Engineer: The target is DNA-directed RNA polymerase subunit Rpo6 from Thermoprotei: MKESEVISFIKKLPVRVGPPRLTRYEKARIVAARALQLSLGALPLIDISNLPKDPTEIAKEELRRGVLPITLVRIKPSGEKELVPVNKLLELEKKLFGRIEI

The starting nanobody, numbered sequentially rather than by an antibody scheme, is: QVQLVETGGGLVQPGGSLRLSCTASGFTLSDGEMHWVRQAPGKGLEWLSGIDLEEGDTFYADSVKGRFTISRDNAKNTLYLQMNSLQPDDTAVYFCAKDVFLSVDETLYYWGQGTQVTVSS

Here is the predicted structure of the unmutated complex.
Amino acid sequence: MKESEVISFIKKLPVRVGPPRLTRYEKARIVAARALQLSLGALPLIDISNLPKDPTEIAKEELRRGVLPITLVRIKPSGEKELVPVNKLLELEKKLFGRIEI
Amino acid sequence: QVQLVETGGGLVQPGGSLRLSCTASGFTLSDGEMHWVRQAPGKGLEWLSGIDLEEGDTFYADSVKGRFTISRDNAKNTLYLQMNSLQPDDTAVYFCAKDVFLSVDETLYYWGQGTQVTVSS
Repeated sequence: MKESEVISFIKKLPVRVGPPRLTRYEKARIVAARALQLSLGALPLIDISNLPKDPTEIAKEELRRGVLPITLVRIKPSGEKELVPVNKLLELEKKLFGRIEI
Repeated sequence: QVQLVETGGGLVQPGGSLRLSCTASGFTLSDGEMHWVRQAPGKGLEWLSGIDLEEGDTFYADSVKGRFTISRDNAKNTLYLQMNSLQPDDTAVYFCAKDVFLSVDETLYYWGQGTQVTVSS
């Protein structure tokens, strides 16, 4: 797929509420919620043998690797909802801005 | 409570410039993000630009990068979009939007009513 076709495809994605990326605030909330789950005994979704055992750092790496099965709900005041998988927004961020920053 | 009011739209010739304003009430420009989005006649929504109100980082869609500049004036509780080198394809209703976080995975977006920009010779 040519670069121009990738950009056109991304622009057609149904991200109608909010930006075509995770905001820094959305990322922070996801990481905090996942870190809490890990601190309470949830199993990591990645191999952590070479990672710090800090739940926050593990959660950041899980997000960075795109293994978290999380869907965001973005809501207009009218009540209209857009369900956006987190991994879709990470893919859009990488394609549109060149990298994912966690 | 939270209200966003866009102003500054109008008719402009190709190559011209406009500055849009979005005046906020019910919150201060201190955290979260604000965005500019447009809807051309008969088309879907197009995200244009955003600003992180806490850190000041700005973001632009490729279609407007270099021509549009997002900024804010916290004393006036106002977001701006400076639009230069306007072309007929920029004709649209322009909205500002503000995120409000309800929970870890739920974000409410407030939108203004929009302001019409028409680029025509």

Analyst: All the structures and binding effects here are predicted by computation, not measured.

Engineer: What does Asp52Val, in the binder's CDR2, do to the starting design?

Analyst: Predicted affinity decreases sharply. Asp52 forms a salt bridge with target Arg24, and it both hydrogen-bonds to and rests against target Tyr25. Valine can make neither polar interaction, which may be why the mutant has no reliable bound structure. The starting design remains our reference.

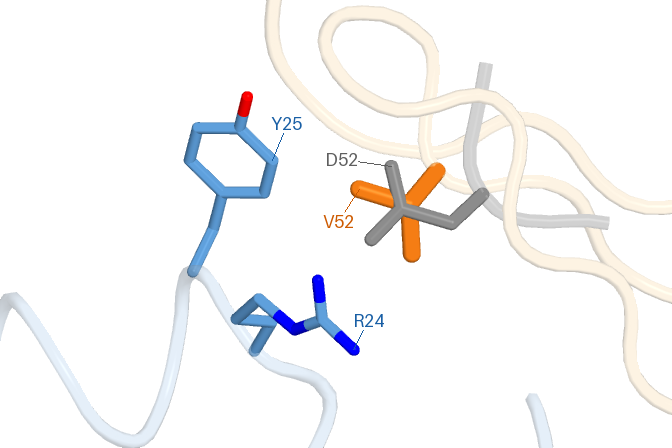
Asp52Val is shown with the old side chain in gray, the new one in orange, and target Arg24 and Tyr25 in blue. Each close-up shows one of several predicted models, with close polar atoms joined by dashes; a bond that most other predictions lack is treated as absent in the text.

Engineer: How about reversing a charge in the same loop with Glu55Arg?

Analyst: Computed binding goes up, and this mutant becomes the reference. Glu55 lies against target Arg24 and forms a salt bridge with it. Arginine still touches that residue but puts two positive charges close together. That would normally be a penalty, so the contacts do not explain the gain.

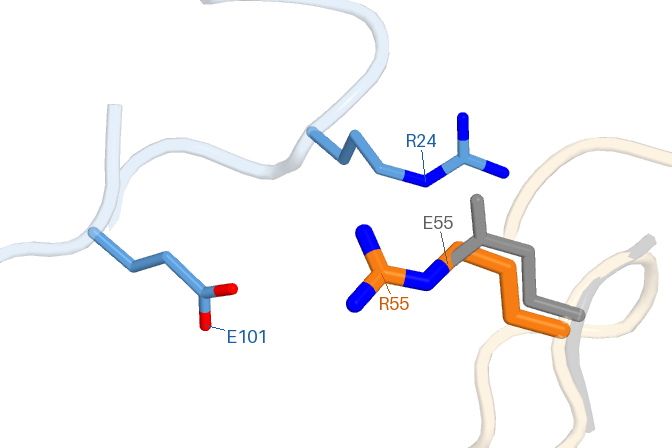
Glu55Arg is shown with target Arg24 and Glu101.

Engineer: What happens with Gly32Met in CDR1?

Analyst: It is disfavored by the calculation, so glycine stays. The backbone hydrogen bond to target Tyr25 survives, and methionine adds side-chain contact with that tyrosine. However, binder Phe101 loses its own contact with Tyr25, suggesting that the added bulk disturbs the existing fit.

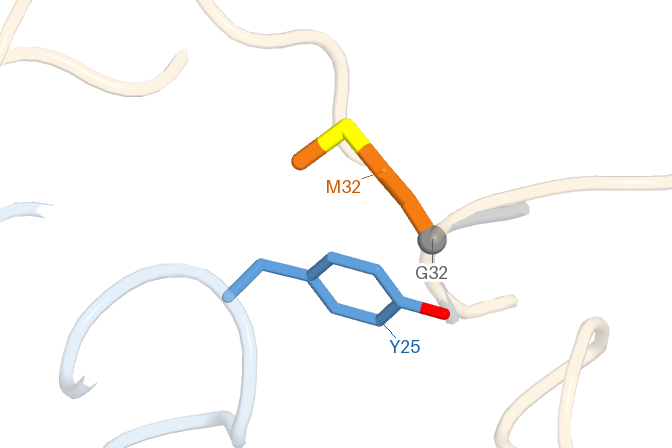
Gly32Met appears beside target Tyr25.

Engineer: And His35Val, also in CDR1?

Analyst: That mutant is less likely to bind, by the model, and is set aside. His35 sits against target Pro19, whereas valine hardly reaches it. The shorter side chain probably leaves the proline ring less well covered.

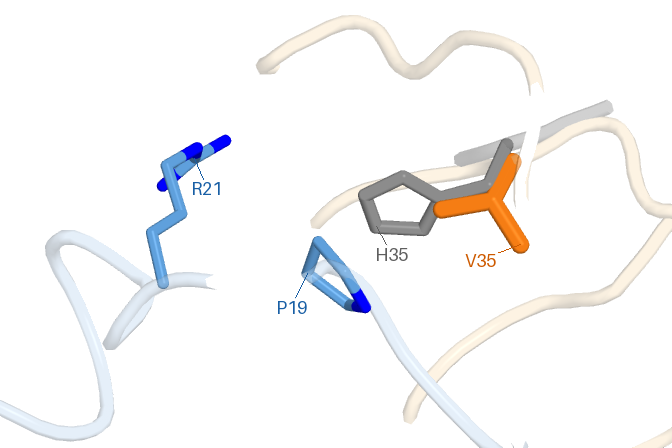
His35Val is drawn with target Pro19 and Arg21.

Engineer: In CDR3, what comes of combining Thr107Met and Tyr109Trp?

Analyst: Computed binding goes down steeply, and neither is kept. In the reference, Thr107 makes backbone-to-backbone hydrogen bonds with Val73 and Ile75 in a target strand. Tyr109 also bonds to the Ile75 backbone, while contacting target Val17, Gly18, Pro19 and Arg74. The mutant cannot be placed with confidence. Larger side chains might disrupt the strand pairing, but either substitution could be responsible.

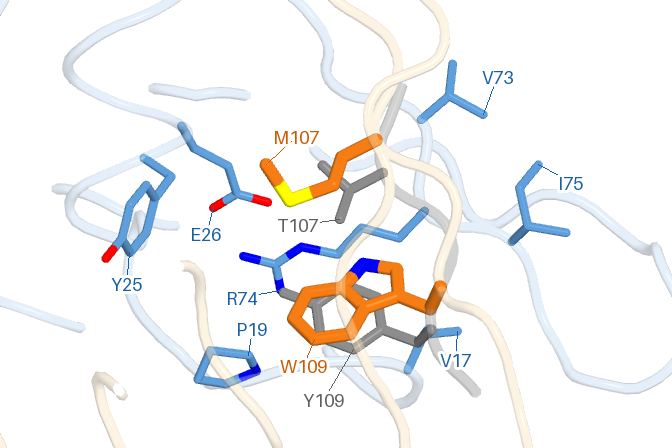
Thr107Met and Tyr109Trp are shown with target residues including Val17, Pro19, Val73, Arg74 and Ile75.

Engineer: Back in CDR2, how does Asp52Ser compare with the reference?

Analyst: It is strongly disfavored by the calculation, leaving no dependable picture of the complex. Serine is polar, but it is shorter than aspartate and cannot form the salt bridge to target Arg24. Together with the valine result, this suggests that the carboxylate matters beside target Arg24 and Tyr25. Asp52 stays.

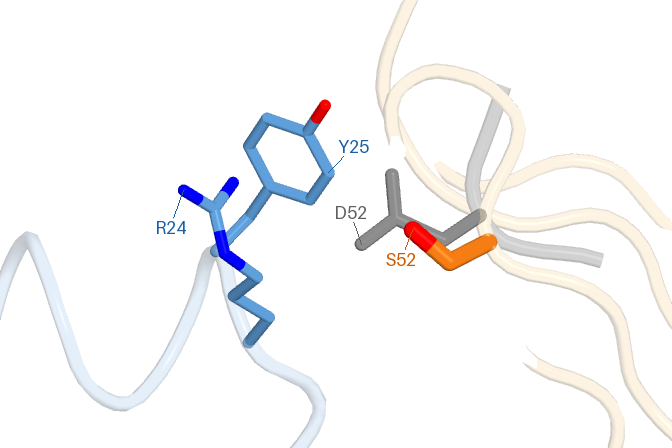
Asp52Ser appears with target Arg24 and Tyr25.

Engineer: What about Arg55Gly with Phe59Leu, both in CDR2?

Analyst: Predicted affinity decreases greatly, so the reference stands. Arg55 touches target Arg24, and Phe59 lies against target Arg21 and Phe97. Glycine removes one side chain and adds flexibility, while leucine replaces a broad aromatic face. Either could be costly, but the mutant's placement is too uncertain to show which contacts survive.

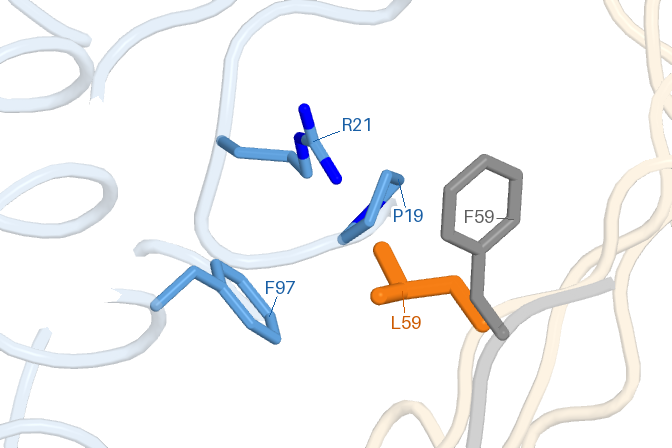
Phe59Leu is drawn with target Pro19, Arg21 and Phe97.

Engineer: How does Glu54Met fare in that loop?

Analyst: It is computed to be unfavorable and is dropped. Glu54 makes a salt bridge to target Arg24 and a hydrogen bond to target Tyr25, while methionine only grazes them. Elsewhere, binder Asp105 gains contact with target Leu72, apparently too little to compensate.

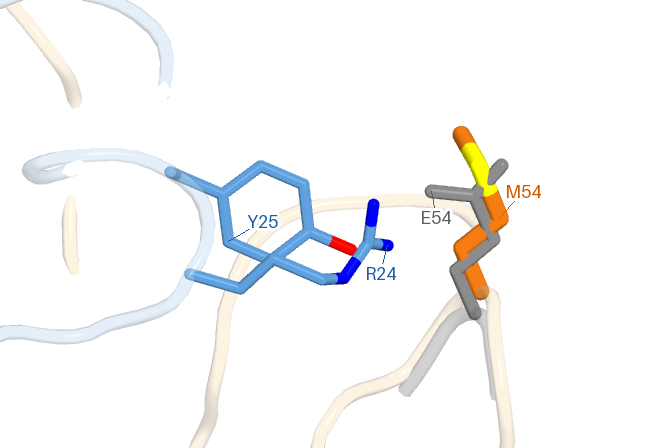
Glu54Met is shown beside target Arg24 and Tyr25.

Engineer: What is the effect of Phe101Pro plus Leu108Ile in CDR3?

Analyst: Computed binding goes down, and the pair is not carried forward. Both positions keep their target partners: Tyr25 and Arg29 for 101, and Ile75, Lys76 and Pro77 for 108. Binder Ser103 gains a backbone hydrogen bond to target Arg29, but binder Asp52 stops resting on Tyr25, and binder Asp57 comes near the like charge of target Glu101. Those indirect shifts may explain the loss, though neither substitution can be singled out.

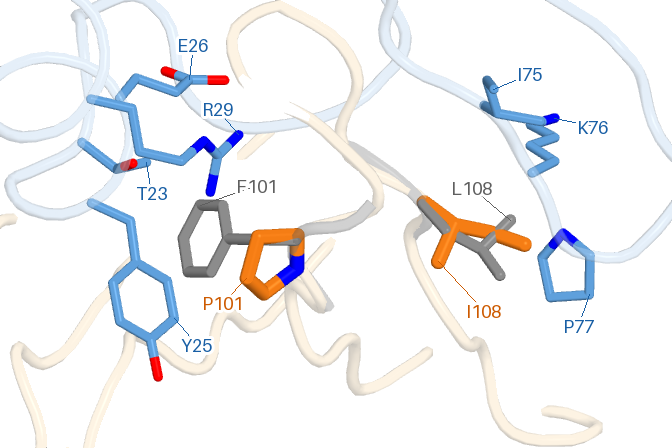
Phe101Pro and Leu108Ile appear with target residues including Tyr25, Arg29, Ile75, Lys76 and Pro77.

Engineer: And Asp105Val with Glu106Arg, in the same loop?

Analyst: Predicted affinity increases, making this the new reference, with Arg55 retained. Val105 keeps the backbone pairing with target Val73 and adds a hydrophobic contact with target Leu72. Arg106 still touches Val73 but lacks the glutamate's contact with target Ile75, and binder Phe59 loses touch with target Phe97. Valine plausibly suits this nonpolar stretch of strand better than aspartate, but the pair also changes the loop's charge considerably, and the two contributions cannot be separated.

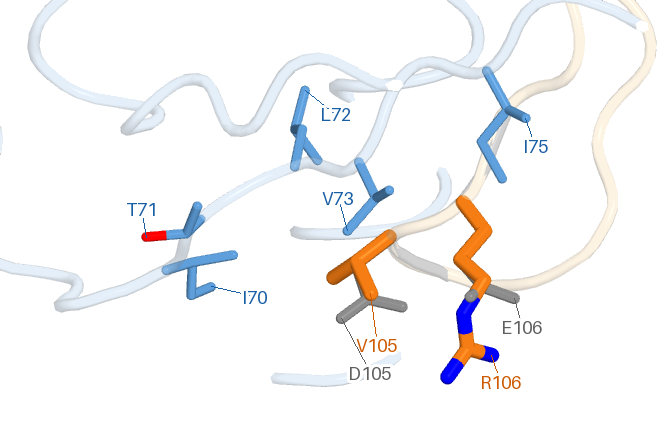
Asp105Val and Glu106Arg are shown with target Ile70, Thr71, Leu72, Val73 and Ile75.

Engineer: What if His35Trp in CDR1 is paired with Phe59Asp in CDR2?

Analyst: The mutant is far less likely to bind, by the model, and both are discarded. His35 contacts target Pro19 and Phe59 contacts target Arg21, but no trustworthy arrangement emerges for their replacements. Tryptophan may crowd the proline, and aspartate gives up an aromatic surface, even though its charge might seem to suit an arginine.

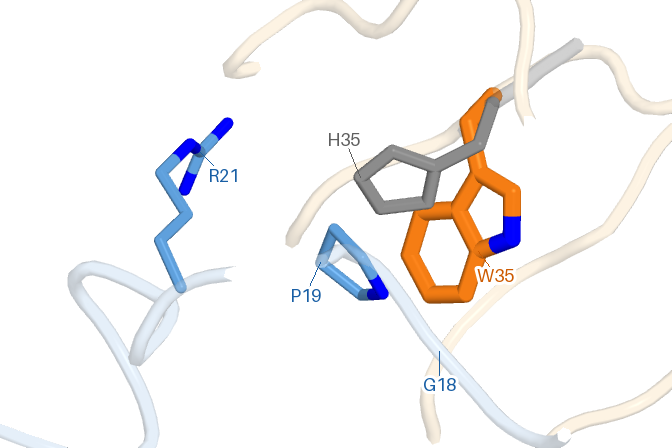
His35Trp is drawn with target Gly18, Pro19 and Arg21.

Engineer: How does Asp99Asn in CDR3 turn out?

Analyst: It is computed to be highly unfavorable, so aspartate remains. Asp99 only brushes target Thr23, yet the similarly sized, neutral asparagine leaves the binding geometry unresolved. The interface contacts do not account for this. The charge might help hold the loop in shape, but that is conjecture.

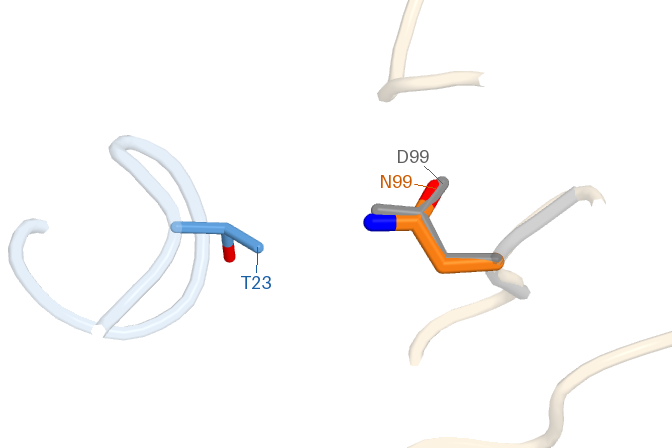
Asp99Asn appears with target Thr23.

Engineer: What does Gly32Asn do in CDR1?

Analyst: Computed binding goes down by a wide margin, and the reference is unchanged. Gly32 hydrogen-bonds through its backbone to target Tyr25, while the asparagine mutant has no convincing docked position. Since methionine is also disfavored, the site may need glycine's small size or its backbone freedom.

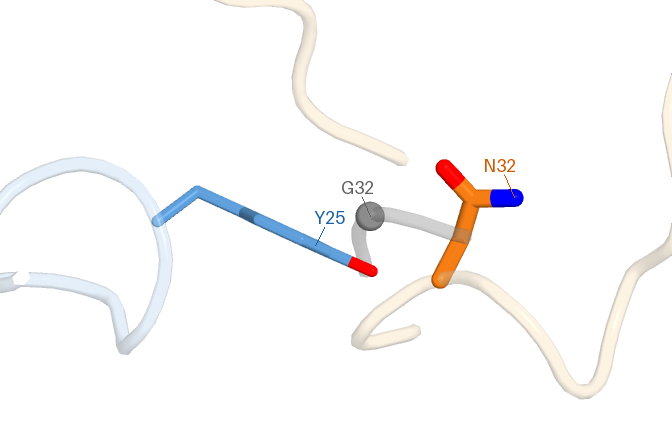
Gly32Asn is shown next to target Tyr25.

Engineer: What about Glu54Ile in CDR2?

Analyst: Predicted affinity is essentially unchanged, and Glu54 stays. In the current reference, the glutamate has its salt bridge to target Arg24 but no hydrogen bond to target Tyr25. Isoleucine trades that bridge for nonpolar contact with Tyr25. This looks like an even exchange, which methionine, scarcely reaching either residue in an earlier reference, does not offer.

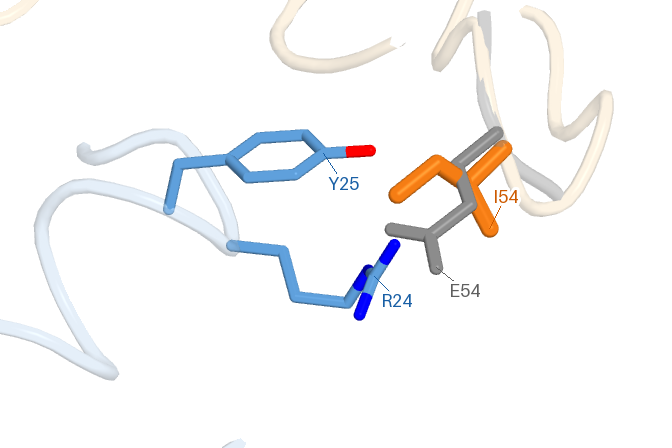
Glu54Ile is drawn with target Arg24 and Tyr25.

Engineer: How do Leu108Ile and Tyr109Leu do together in CDR3?

Analyst: They are disfavored by the calculation and left behind. Position 108 keeps target Ile75 and Lys76 but loses Pro77. Position 109 retains its backbone bond to Ile75 and its contacts with target Val17, Gly18 and Arg74, but loses Pro19. Reduced coverage of the prolines could contribute, although this pair does not show that either contact is needed.

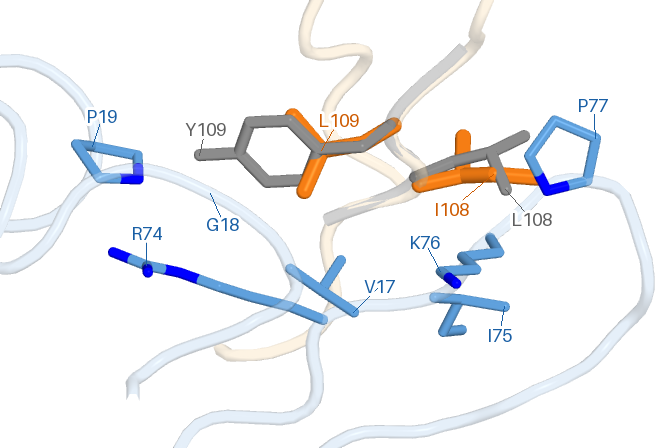
Leu108Ile and Tyr109Leu appear with target Val17, Gly18, Pro19 and Arg74 through Pro77.

Engineer: And Leu108Lys on its own?

Analyst: Computed binding goes up substantially, and this mutant becomes the reference. Leucine touches target Ile75, Lys76 and Pro77, whereas lysine keeps only Ile75. Meanwhile, Pro77 exchanges its contact with binder Tyr110 for one with the framework residue Trp111. A flexible, charged side chain may let this end of CDR3 settle differently, but no new salt bridge appears, and the contacts do not explain so large a gain.

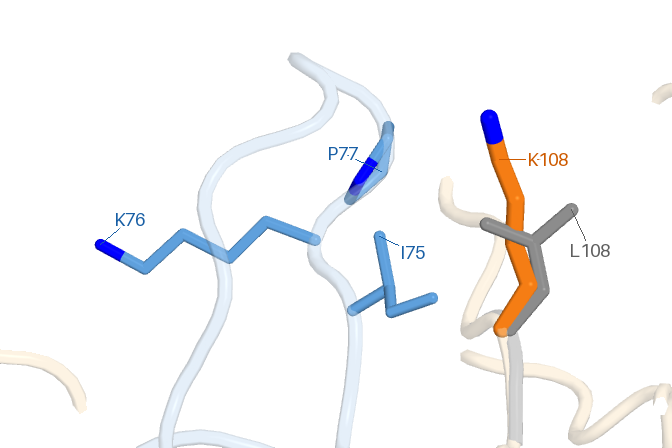
Leu108Lys is shown with target Ile75, Lys76 and Pro77.

Engineer: What comes of Gly32Leu in CDR1 with Arg55Asp in CDR2?

Analyst: Predicted affinity decreases, so neither is adopted. Leu32 lies against target Tyr25 but loses glycine's backbone hydrogen bond to it. Asp55 replaces arginine's like-charge contact with a salt bridge to target Arg24. The outcome fits the earlier preferences for glycine at 32 and for arginine over an acid at 55, without showing how much each matters here.

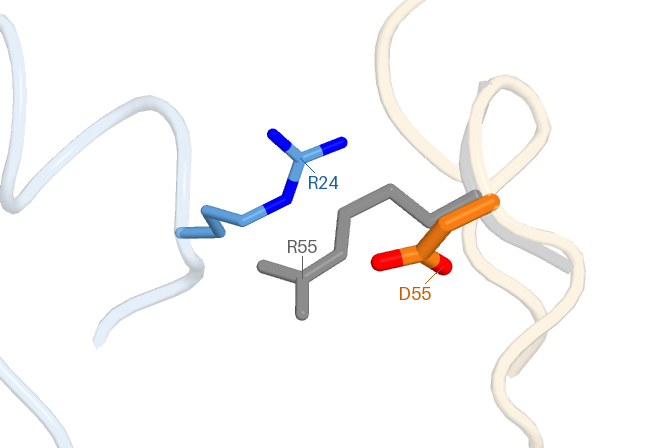
Arg55Asp is drawn beside target Arg24.

Engineer: Which design is best overall?

Analyst: The one carrying Glu55Arg, Asp105Val, Glu106Arg and Leu108Lys is strongly favored over the start by the calculation, and its interface is predicted with confidence. Its sequence is: QVQLVETGGGLVQPGGSLRLSCTASGFTLSDGEMHWVRQAPGKGLEWLSGIDLERGDTFYADSVKGRFTISRDNAKNTLYLQMNSLQPDDTAVYFCAKDVFLSVVRTKYYWGQGTQVTVSS

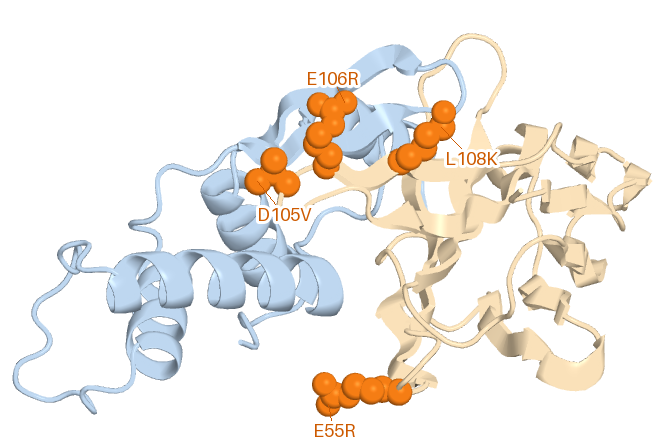
The whole final complex shows the target in pale blue, the binder in pale orange, and the side chains that differ from the start as orange spheres.

Engineer: What does this target want from a binder?

Analyst: The predictions favor a CDR3 whose backbone pairs with target Val73 and Ile75 through binder positions 105, 107 and 109. Along that stretch, they favor Val105 beside target Leu72 in combination with Arg106, and lysine over leucine at 108. Thr107 and Tyr109 are best retained, although the evidence comes only from double substitutions.

At the target helix bearing Arg24 and Tyr25, they favor glycine at binder position 32, aspartate at 52 and arginine at 55, while 54 accepts glutamate or isoleucine. Around target Pro19 to Arg21, the modelled interface uses the rings of binder His35, Trp47 and Phe59, plus a salt bridge from Glu33. Binder Phe101 and Val104 cover target Arg29. Of these supporting residues, only His35 is varied alone, and it is preferred to valine.

The predictions argue against adding a side chain at 32, placing methionine at 54, or removing the charge of Asp52 or Asp99. They also caution against choosing residues by charge pairing alone, since at 55 a salt bridge to the target accompanies lower predicted affinity.